Designing a nanobody against a Flavobacteriales HPt domain-containing protein

How can a binder cover a surface that is both greasy and charged? This site on an HPt domain-containing protein from Flavobacteriales poses that problem. Its helices expose nonpolar side chains alongside lysine and arginine, and burying the former is favorable while stripping water from the latter costs energy.

The target sequence, possibly a single domain of the protein, is: MDKHYDLTYLHQVFHGQEAKVRRIVALFVARAEVLDRQMMSCIRQSRLFDLHPVATTLSAGVRMLGLTSLESLVQDIERCSKERVDMHRLPALVSQLHGSLNAVCQSMSQDLARS

The starting binder is a 126-residue nanobody: QVQLVESGGGLVQAGGSLRLSCAASGNSLRYLAMGWYRQTPGSQRELVATIFGGGWFDAGNTNYVDSVKGRFTISGDNAKNTVYLQMSSLKPEDTAVYYCNLFAFDTSTGDFYQYWGQGTQVTVSS

Predicted complex (target, then binder):
Amino acid sequence: MDKHYDLTYLHQVFHGQEAKVRRIVALFVARAEVLDRQMMSCIRQSRLFDLHPVATTLSAGVRMLGLTSLESLVQDIERCSKERVDMHRLPALVSQLHGSLNAVCQSMSQDLARS
Amino acid sequence: QVQLVESGGGLVQAGGSLRLSCAASGNSLRYLAMGWYRQTPGSQRELVATIFGGGWFDAGNTNYVDSVKGRFTISGDNAKNTVYLQMSSLKPEDTAVYYCNLFAFDTSTGDFYQYWGQGTQVTVSS
Repeated sequence: MDKHYDLTYLHQVFHGQEAKVRRIVALFVARAEVLDRQMMSCIRQSRLFDLHPVATTLSAGVRMLGLTSLESLVQDIERCSKERVDMHRLPALVSQLHGSLNAVCQSMSQDLARS
Repeated sequence: QVQLVESGGGLVQAGGSLRLSCAASGNSLRYLAMGWYRQTPGSQRELVATIFGGGWFDAGNTNYVDSVKGRFTISGDNAKNTVYLQMSSLKPEDTAVYYCNLFAFDTSTGDFYQYWGQGTQVTVSS
């Protein structure tokens, strides 16, 4: 099983409305690519405090779509940037998230195309 | 921005009942799920009950933690943007701060949002 996400929550929201679930997943994938670029930009420009709102936005989607492999990464980025602790870890955490998020989003896009 | 306001907490004897309310106000995002969590000092917030989707009047799309099944009922009133938690057969173990939680989605941006209320204290005396 190569699924990196769980749509149970969305299916409970949209019982019998599979097309709406698929649309929300597609919108999330497109948005996640934007948020990823914003976080990478924050790192390149040393705007580490700007990571917090971006990470918070991503975190809600991570939970809603059951992206469990990303949960601790996003939570660590969110905590470090909000609480201003262990901020030296942020470049590595964002780099890890970039790779993992791209892999998950590619998997979701492939599954949407085959279903 | 959405604000959540809880009410209805208080002190009650074991075996008693309380009804919690959570009113959502703010911009018109698509609400996906609304629910209740509870927390005692030194512990993480625990899910209590969730009601899903735009069928809040149709309360059949709900989940409960096992310890409250048969005793608590979550319901919604879409016209008032309000969710209720009817708590019956209360036990001292139900003593906690109860927090309202909302997941929402912005179809124009693709963003998910999670909001929390400020909490309401429920105390069940033996």

Positions are numbered sequentially along each chain, with no antibody numbering scheme. All structures here are computed, so every effect on binding is a prediction rather than a measurement. Each trial alters the parent sequence, meaning the best design up to that point, and is judged against it. Mutations are always in the binder, mostly in its recognition loops, CDR1, CDR2 and CDR3.

Trial 1. What happens on changing T to F at position 109, in CDR3?

Result: The predicted effect is negative, and the parent sequence stays. T109 only grazes the target's R31, and with phenylalanine the binder cannot be placed reliably. A large nonpolar ring may suit this charged edge poorly, though there are no dependable new contacts to confirm that.

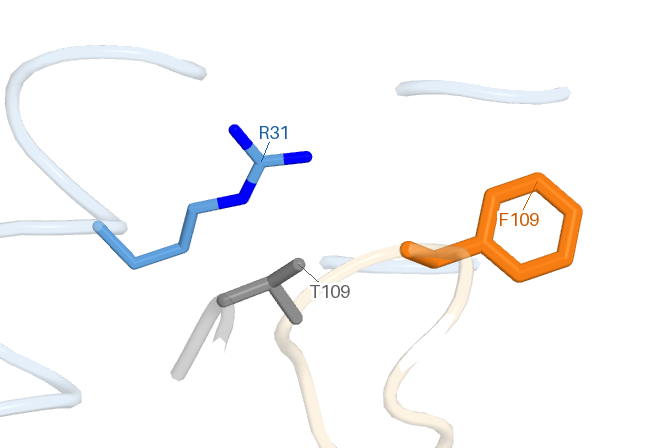
T to F at position 109, overlaid on the parent's pose near target R31, with the old side chain gray, the new one orange and target residues blue. The close-ups each come from a single predicted structure, whose polar contacts are dashed; the discussion ignores those that don't recur across predictions.

Trial 2. How does the design respond to F to Y at position 52, in CDR2?

Result: The mutation is predicted to impair binding and is dropped. F52 rests against the target's Y9, Q12 and V13, whereas the tyrosine variant has no trustworthy binding geometry. Tyrosine adds only a hydroxyl, which may lack room or a hydrogen-bond partner here.

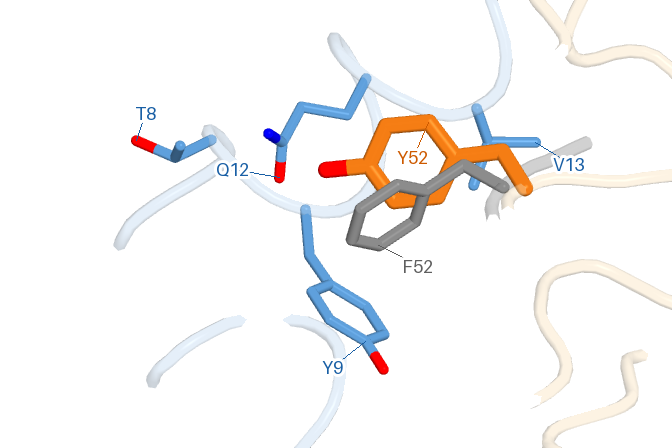
F to Y at position 52, overlaid on the parent's pose beside target T8, Y9, Q12 and V13.

Trial 3. What follows from A to S at position 33, in CDR1?

Result: This variant is a far better predicted binder and becomes the parent sequence. A33 lies against the target's Y9, and serine keeps that contact while adding a hydrogen bond to it. The binder's neighboring L32 also gains contact with Y9 and gives up the target's M64. Serine probably succeeds by supplying a polar partner with little extra bulk.

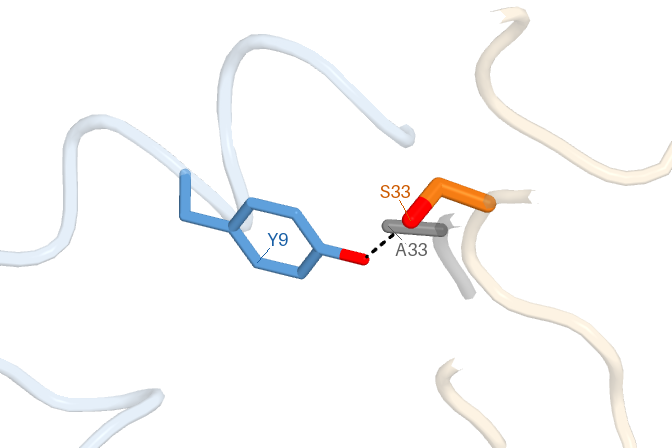
A to S at position 33, with target Y9.

Trial 4. What is the effect of G to A at position 110, in CDR3?

Result: Predicted binding is poorer, so glycine stays. G110 skims the target's L27, F28 and R31, while alanine presses on L27. The binder's framework residue N61 gains a hydrogen bond and contact with target H15, but its L32 loses target Y9 and F14. The added methyl may shift the binder enough to cost more than it gains.

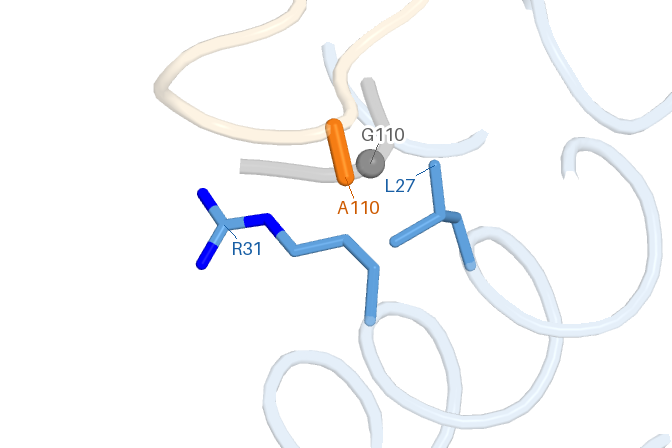
G to A at position 110, with target L27 and R31.

Trial 5. How does G to V at position 53, in CDR2, fare?

Result: The predicted effect is strongly negative, and the mutation is discarded. G53 lightly brushes the target's V13, and the valine variant cannot be positioned with confidence. A branched side chain may crowd this spot, or the loop may need a backbone shape that glycine adopts more easily.

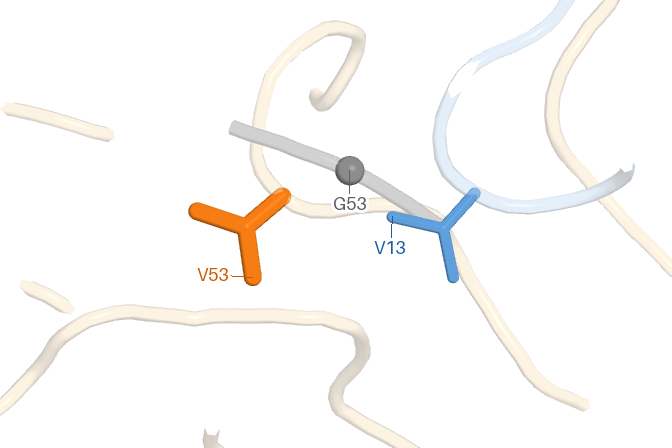
G to V at position 53, overlaid on the parent's pose near target V13.

Trial 6. What comes of F to W at position 112, in CDR3?

Result: Tryptophan is predicted to impair binding severely and is not kept. F112 nestles among the target's I24, F28, A60, G61, M64 and L65, a largely nonpolar pocket. The tryptophan variant's placement is uncertain, plausibly because its double ring is too large for that space.

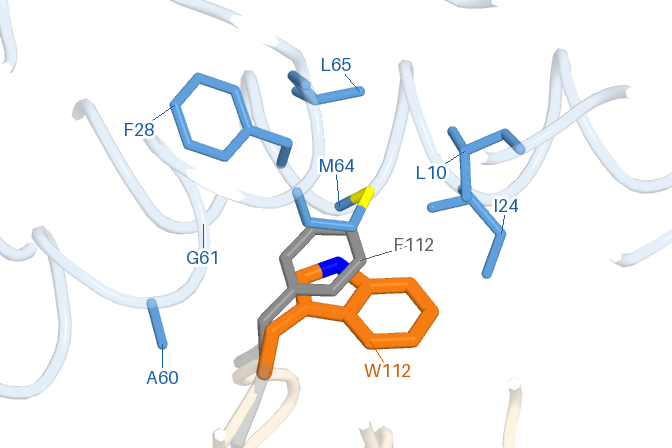
F to W at position 112, with target L10, I24, F28, A60, G61, M64 and L65.

Trial 7. What does Q to E at position 114, in CDR3, do?

Result: The predicted effect is about neutral, and the parent sequence keeps glutamine. Its hydrogen bond to the target's R63 becomes a salt bridge with glutamate. The attraction may be offset by the cost of pulling water away from the charges.

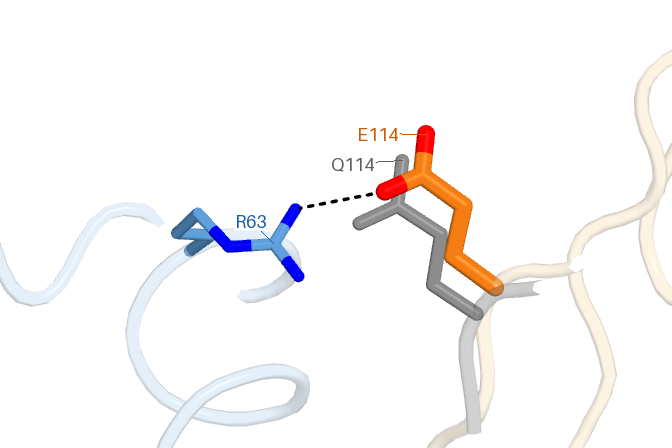
Q to E at position 114, with target R63.

Trial 8. What happens with F to A at position 105, in CDR3?

Result: The variant is a much poorer predicted binder and is set aside. F105 covers the target's I24 and L27, and with alanine no reliable arrangement of the complex emerges. A methyl group presumably cannot replace the nonpolar surface that the ring lays over these residues.

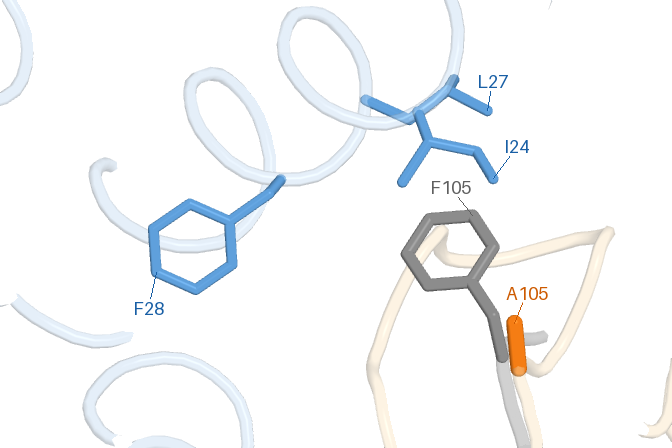
F to A at position 105, overlaid on the parent's pose beside target I24, L27 and F28.

Trial 9. What is the joint effect of G to D at position 55, in CDR2, and T to E at position 107, in CDR3?

Result: The pair is predicted to improve binding, and both mutations enter the parent sequence. G55 has no consistent target contact, whereas D55 forms a salt bridge with the target's K20. E107, like the threonine before it, only grazes target L27. The salt bridge is a plausible explanation, and extra negative charge may suit this basic site generally, but neither mutation is tested alone, so the credit cannot be divided.

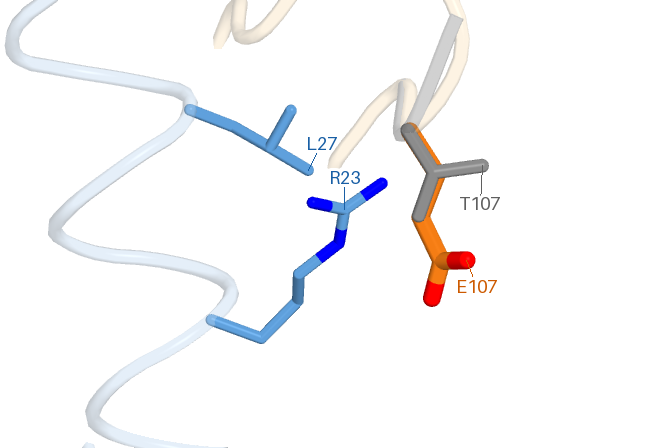
T to E at position 107, with target R23 and L27.

Trial 10. How does S to A at position 33, in CDR1, affect the current parent sequence?

Result: The predicted effect is strongly negative, so serine remains. Its hydrogen bond to the target's Y9 disappears, and alanine makes no lasting target contact. The binder's L32 trades target Y9 for M64, its N61 gains a hydrogen bond to target H15, and its F103 gains contact with target A60. These gains evidently fail to compensate, and the reversal supports the value of the serine hydroxyl in a second sequence background.

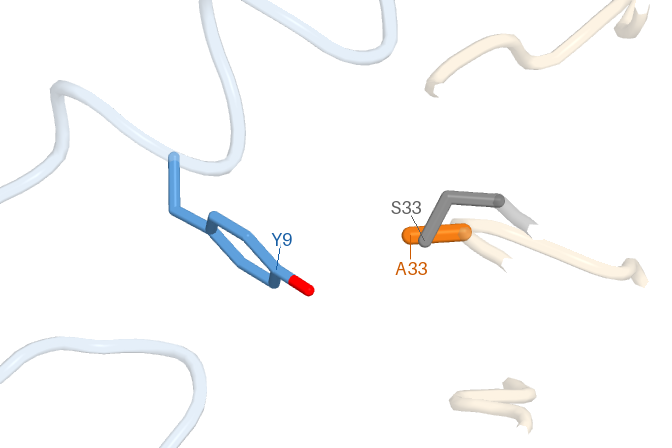
S to A at position 33, with target Y9.

Trial 11. What results from F to K at position 103, in CDR3?

Result: The lysine variant is a better predicted binder and takes over as the parent sequence. By this stage F103 leans only on the target's M64, while K103 lies against both M64 and Y9. Lysine's flexible hydrocarbon stem may fit along these residues while leaving its charged tip in water. No salt bridge appears to account for the gain.

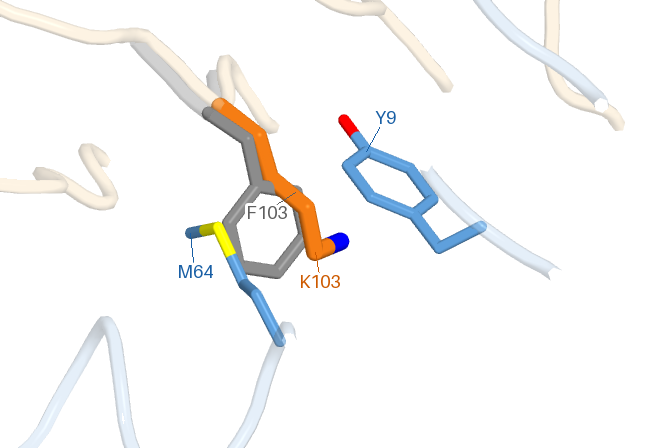
F to K at position 103, with target Y9 and M64.

Trial 12. What happens when L to F at position 32, in CDR1, is combined with G to F at position 53, in CDR2?

Result: Together they are predicted to impair binding greatly, and neither is retained. In the parent sequence, L32 sits against the target's Y9, V13 and F14, and G53 just reaches V13. The variant cannot be placed reliably, perhaps because the new rings crowd the same patch. Trial 5 makes position 53 a suspect, but either mutation could be responsible.

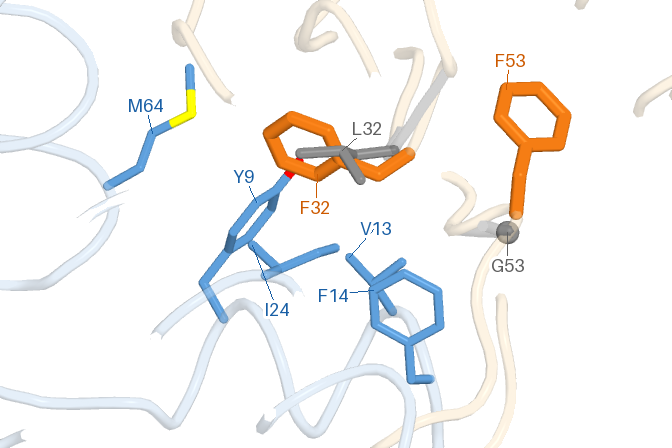
L to F at position 32 and G to F at position 53, overlaid on the parent's pose beside target Y9, V13, F14, I24 and M64.

Trial 13. What is the outcome of S to Y at position 33, in CDR1?

Result: Predicted binding is much poorer, and serine is retained. Tyrosine contacts the target's V13 in place of Y9, losing the hydrogen bond. The binder's L32 and F52 also lose Y9, and its N61 loses a hydrogen bond to the backbone of target Q12, although its E107 settles against target L27. Taken with the alanine results, this suggests that the position needs a hydroxyl on a short side chain.

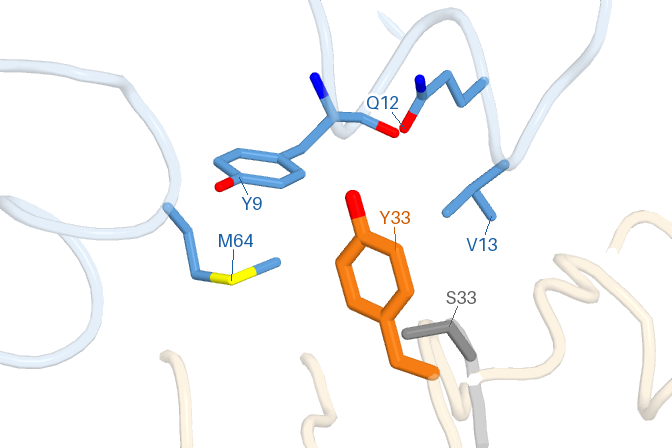
S to Y at position 33, with target Y9, Q12, V13 and M64.

Trial 14. How do D to E at position 58, in CDR2, and K to Y at position 103, in CDR3, perform together?

Result: Their predicted effect is negative, leaving the parent sequence unchanged. D58 brushes the target's H15, while E58 has no persistent contact. Y103 touches target Y9 and M64 just as lysine does, and the binder's Q114 regains a hydrogen bond to target R63. These contacts do not readily explain the decline. A preference for lysine over a ring would fit trial 11, but the mutation at 58 may contribute.

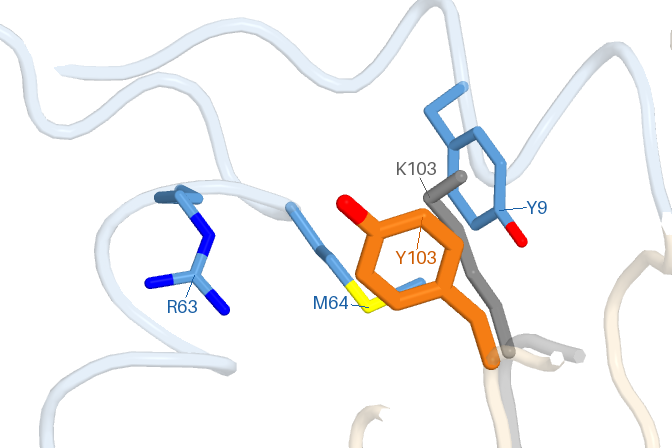
K to Y at position 103, with target Y9, R63 and M64.

Trial 15. What follows from Q to Y at position 114, in CDR3?

Result: Predicted binding is essentially unchanged, and the mutation is not adopted. Q114 here only skims the target's R63 and M64, whereas tyrosine lies against both and against A60. With glutamate also neutral, this position seems tolerant, and added contact brings no clear benefit.

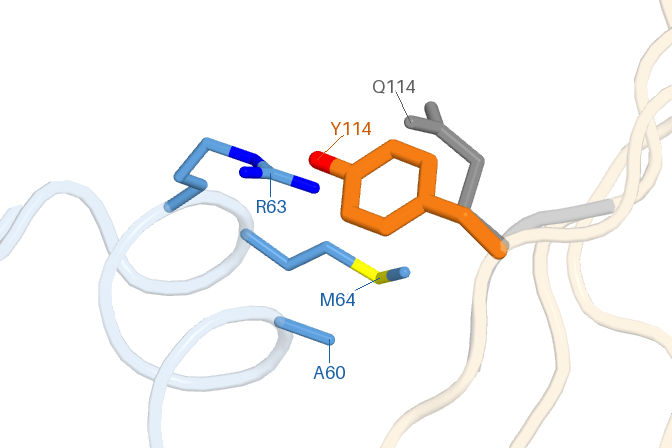
Q to Y at position 114, with target A60, R63 and M64.

Trial 16. What does Y to L at position 113, in CDR3, do?

Result: The variant is about as good a predicted binder as the parent sequence, which stays. Both side chains make only glancing contact with the target's A60 and M64, so the ring probably contributes little to the interface.

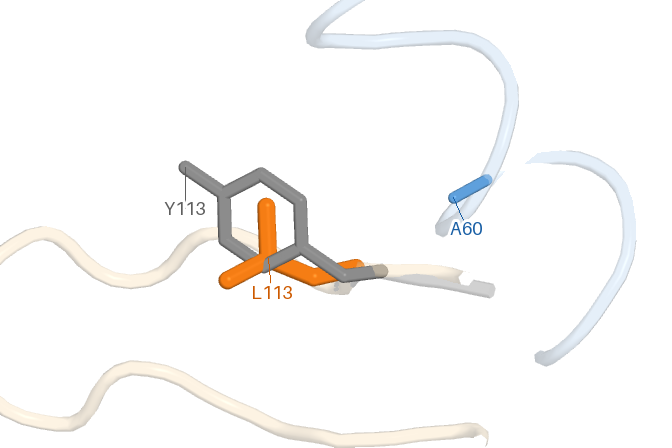
Y to L at position 113, with target A60.

Trial 17. How does F to Y at position 112, in CDR3, turn out?

Result: The predicted effect is strongly negative, and phenylalanine stays. F112 fills the pocket described in trial 6, now also touching the target's L10, while the tyrosine variant lacks a dependable binding geometry. Tyrosine and tryptophan each add both bulk and a polar group, and this pocket may accommodate neither.

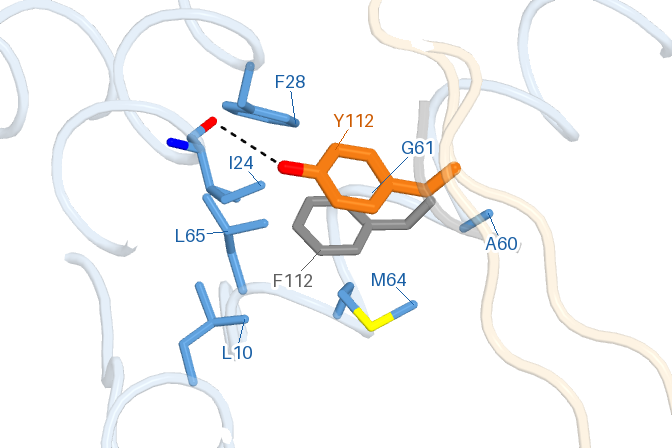
F to Y at position 112, with target L10, I24, F28, A60, G61, M64 and L65.

Trial 18. What happens on changing L to R at position 32, in CDR1?

Result: Arginine is predicted to impair binding sharply and is rejected. L32 fits against the target's Y9, V13 and F14, and the arginine variant's position on the target is unresolved. A long, positively charged side chain is probably costly to bury against this mostly nonpolar patch.

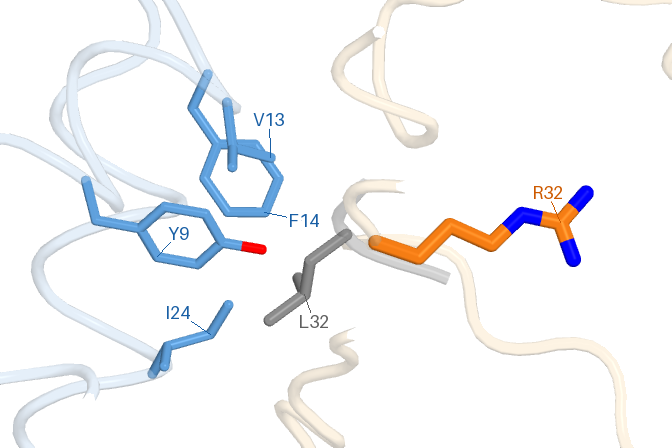
L to R at position 32, overlaid on the parent's pose beside target Y9, V13, F14 and I24.

The best design overall comes from trial 11 and carries A to S at position 33, G to D at position 55, F to K at position 103 and T to E at position 107. It is a far better predicted binder than the starting nanobody, and its interface is modeled with confidence.

Its sequence is: QVQLVESGGGLVQAGGSLRLSCAASGNSLRYLSMGWYRQTPGSQRELVATIFGGDWFDAGNTNYVDSVKGRFTISGDNAKNTVYLQMSSLKPEDTAVYYCNLKAFDESTGDFYQYWGQGTQVTVSS

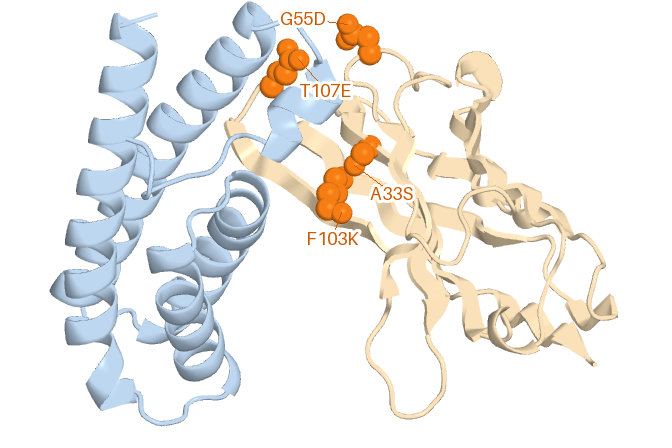
The whole final complex, with the target pale blue, the binder pale orange and the side chains that differ from the start as orange spheres.

What does this target want from a binder? The predictions favor closely fitted nonpolar side chains: F112 in the pocket around target F28 and M64, F105 over target I24 and L27, and L32 and F52 against target Y9 and V13. Beside them, they favor a small hydrogen-bonding serine at 33 and lysine over phenylalanine at 103, both meeting target Y9.

Acidic residues complement the target's basic ones in the modeled complex. D111, never varied, pairs with target R31, and D55 pairs with target K20, though its predicted benefit is seen only together with E107. Positions 113 and 114 tolerate the substitutions tried without gaining from them.

The predictions argue against enlarging the glycines at 53 and 110, placing phenylalanine at 109 or tyrosine at 33, removing the ring at 105, putting a positive charge at 32, or adding bulk and polarity to the phenylalanines at 52 and 112.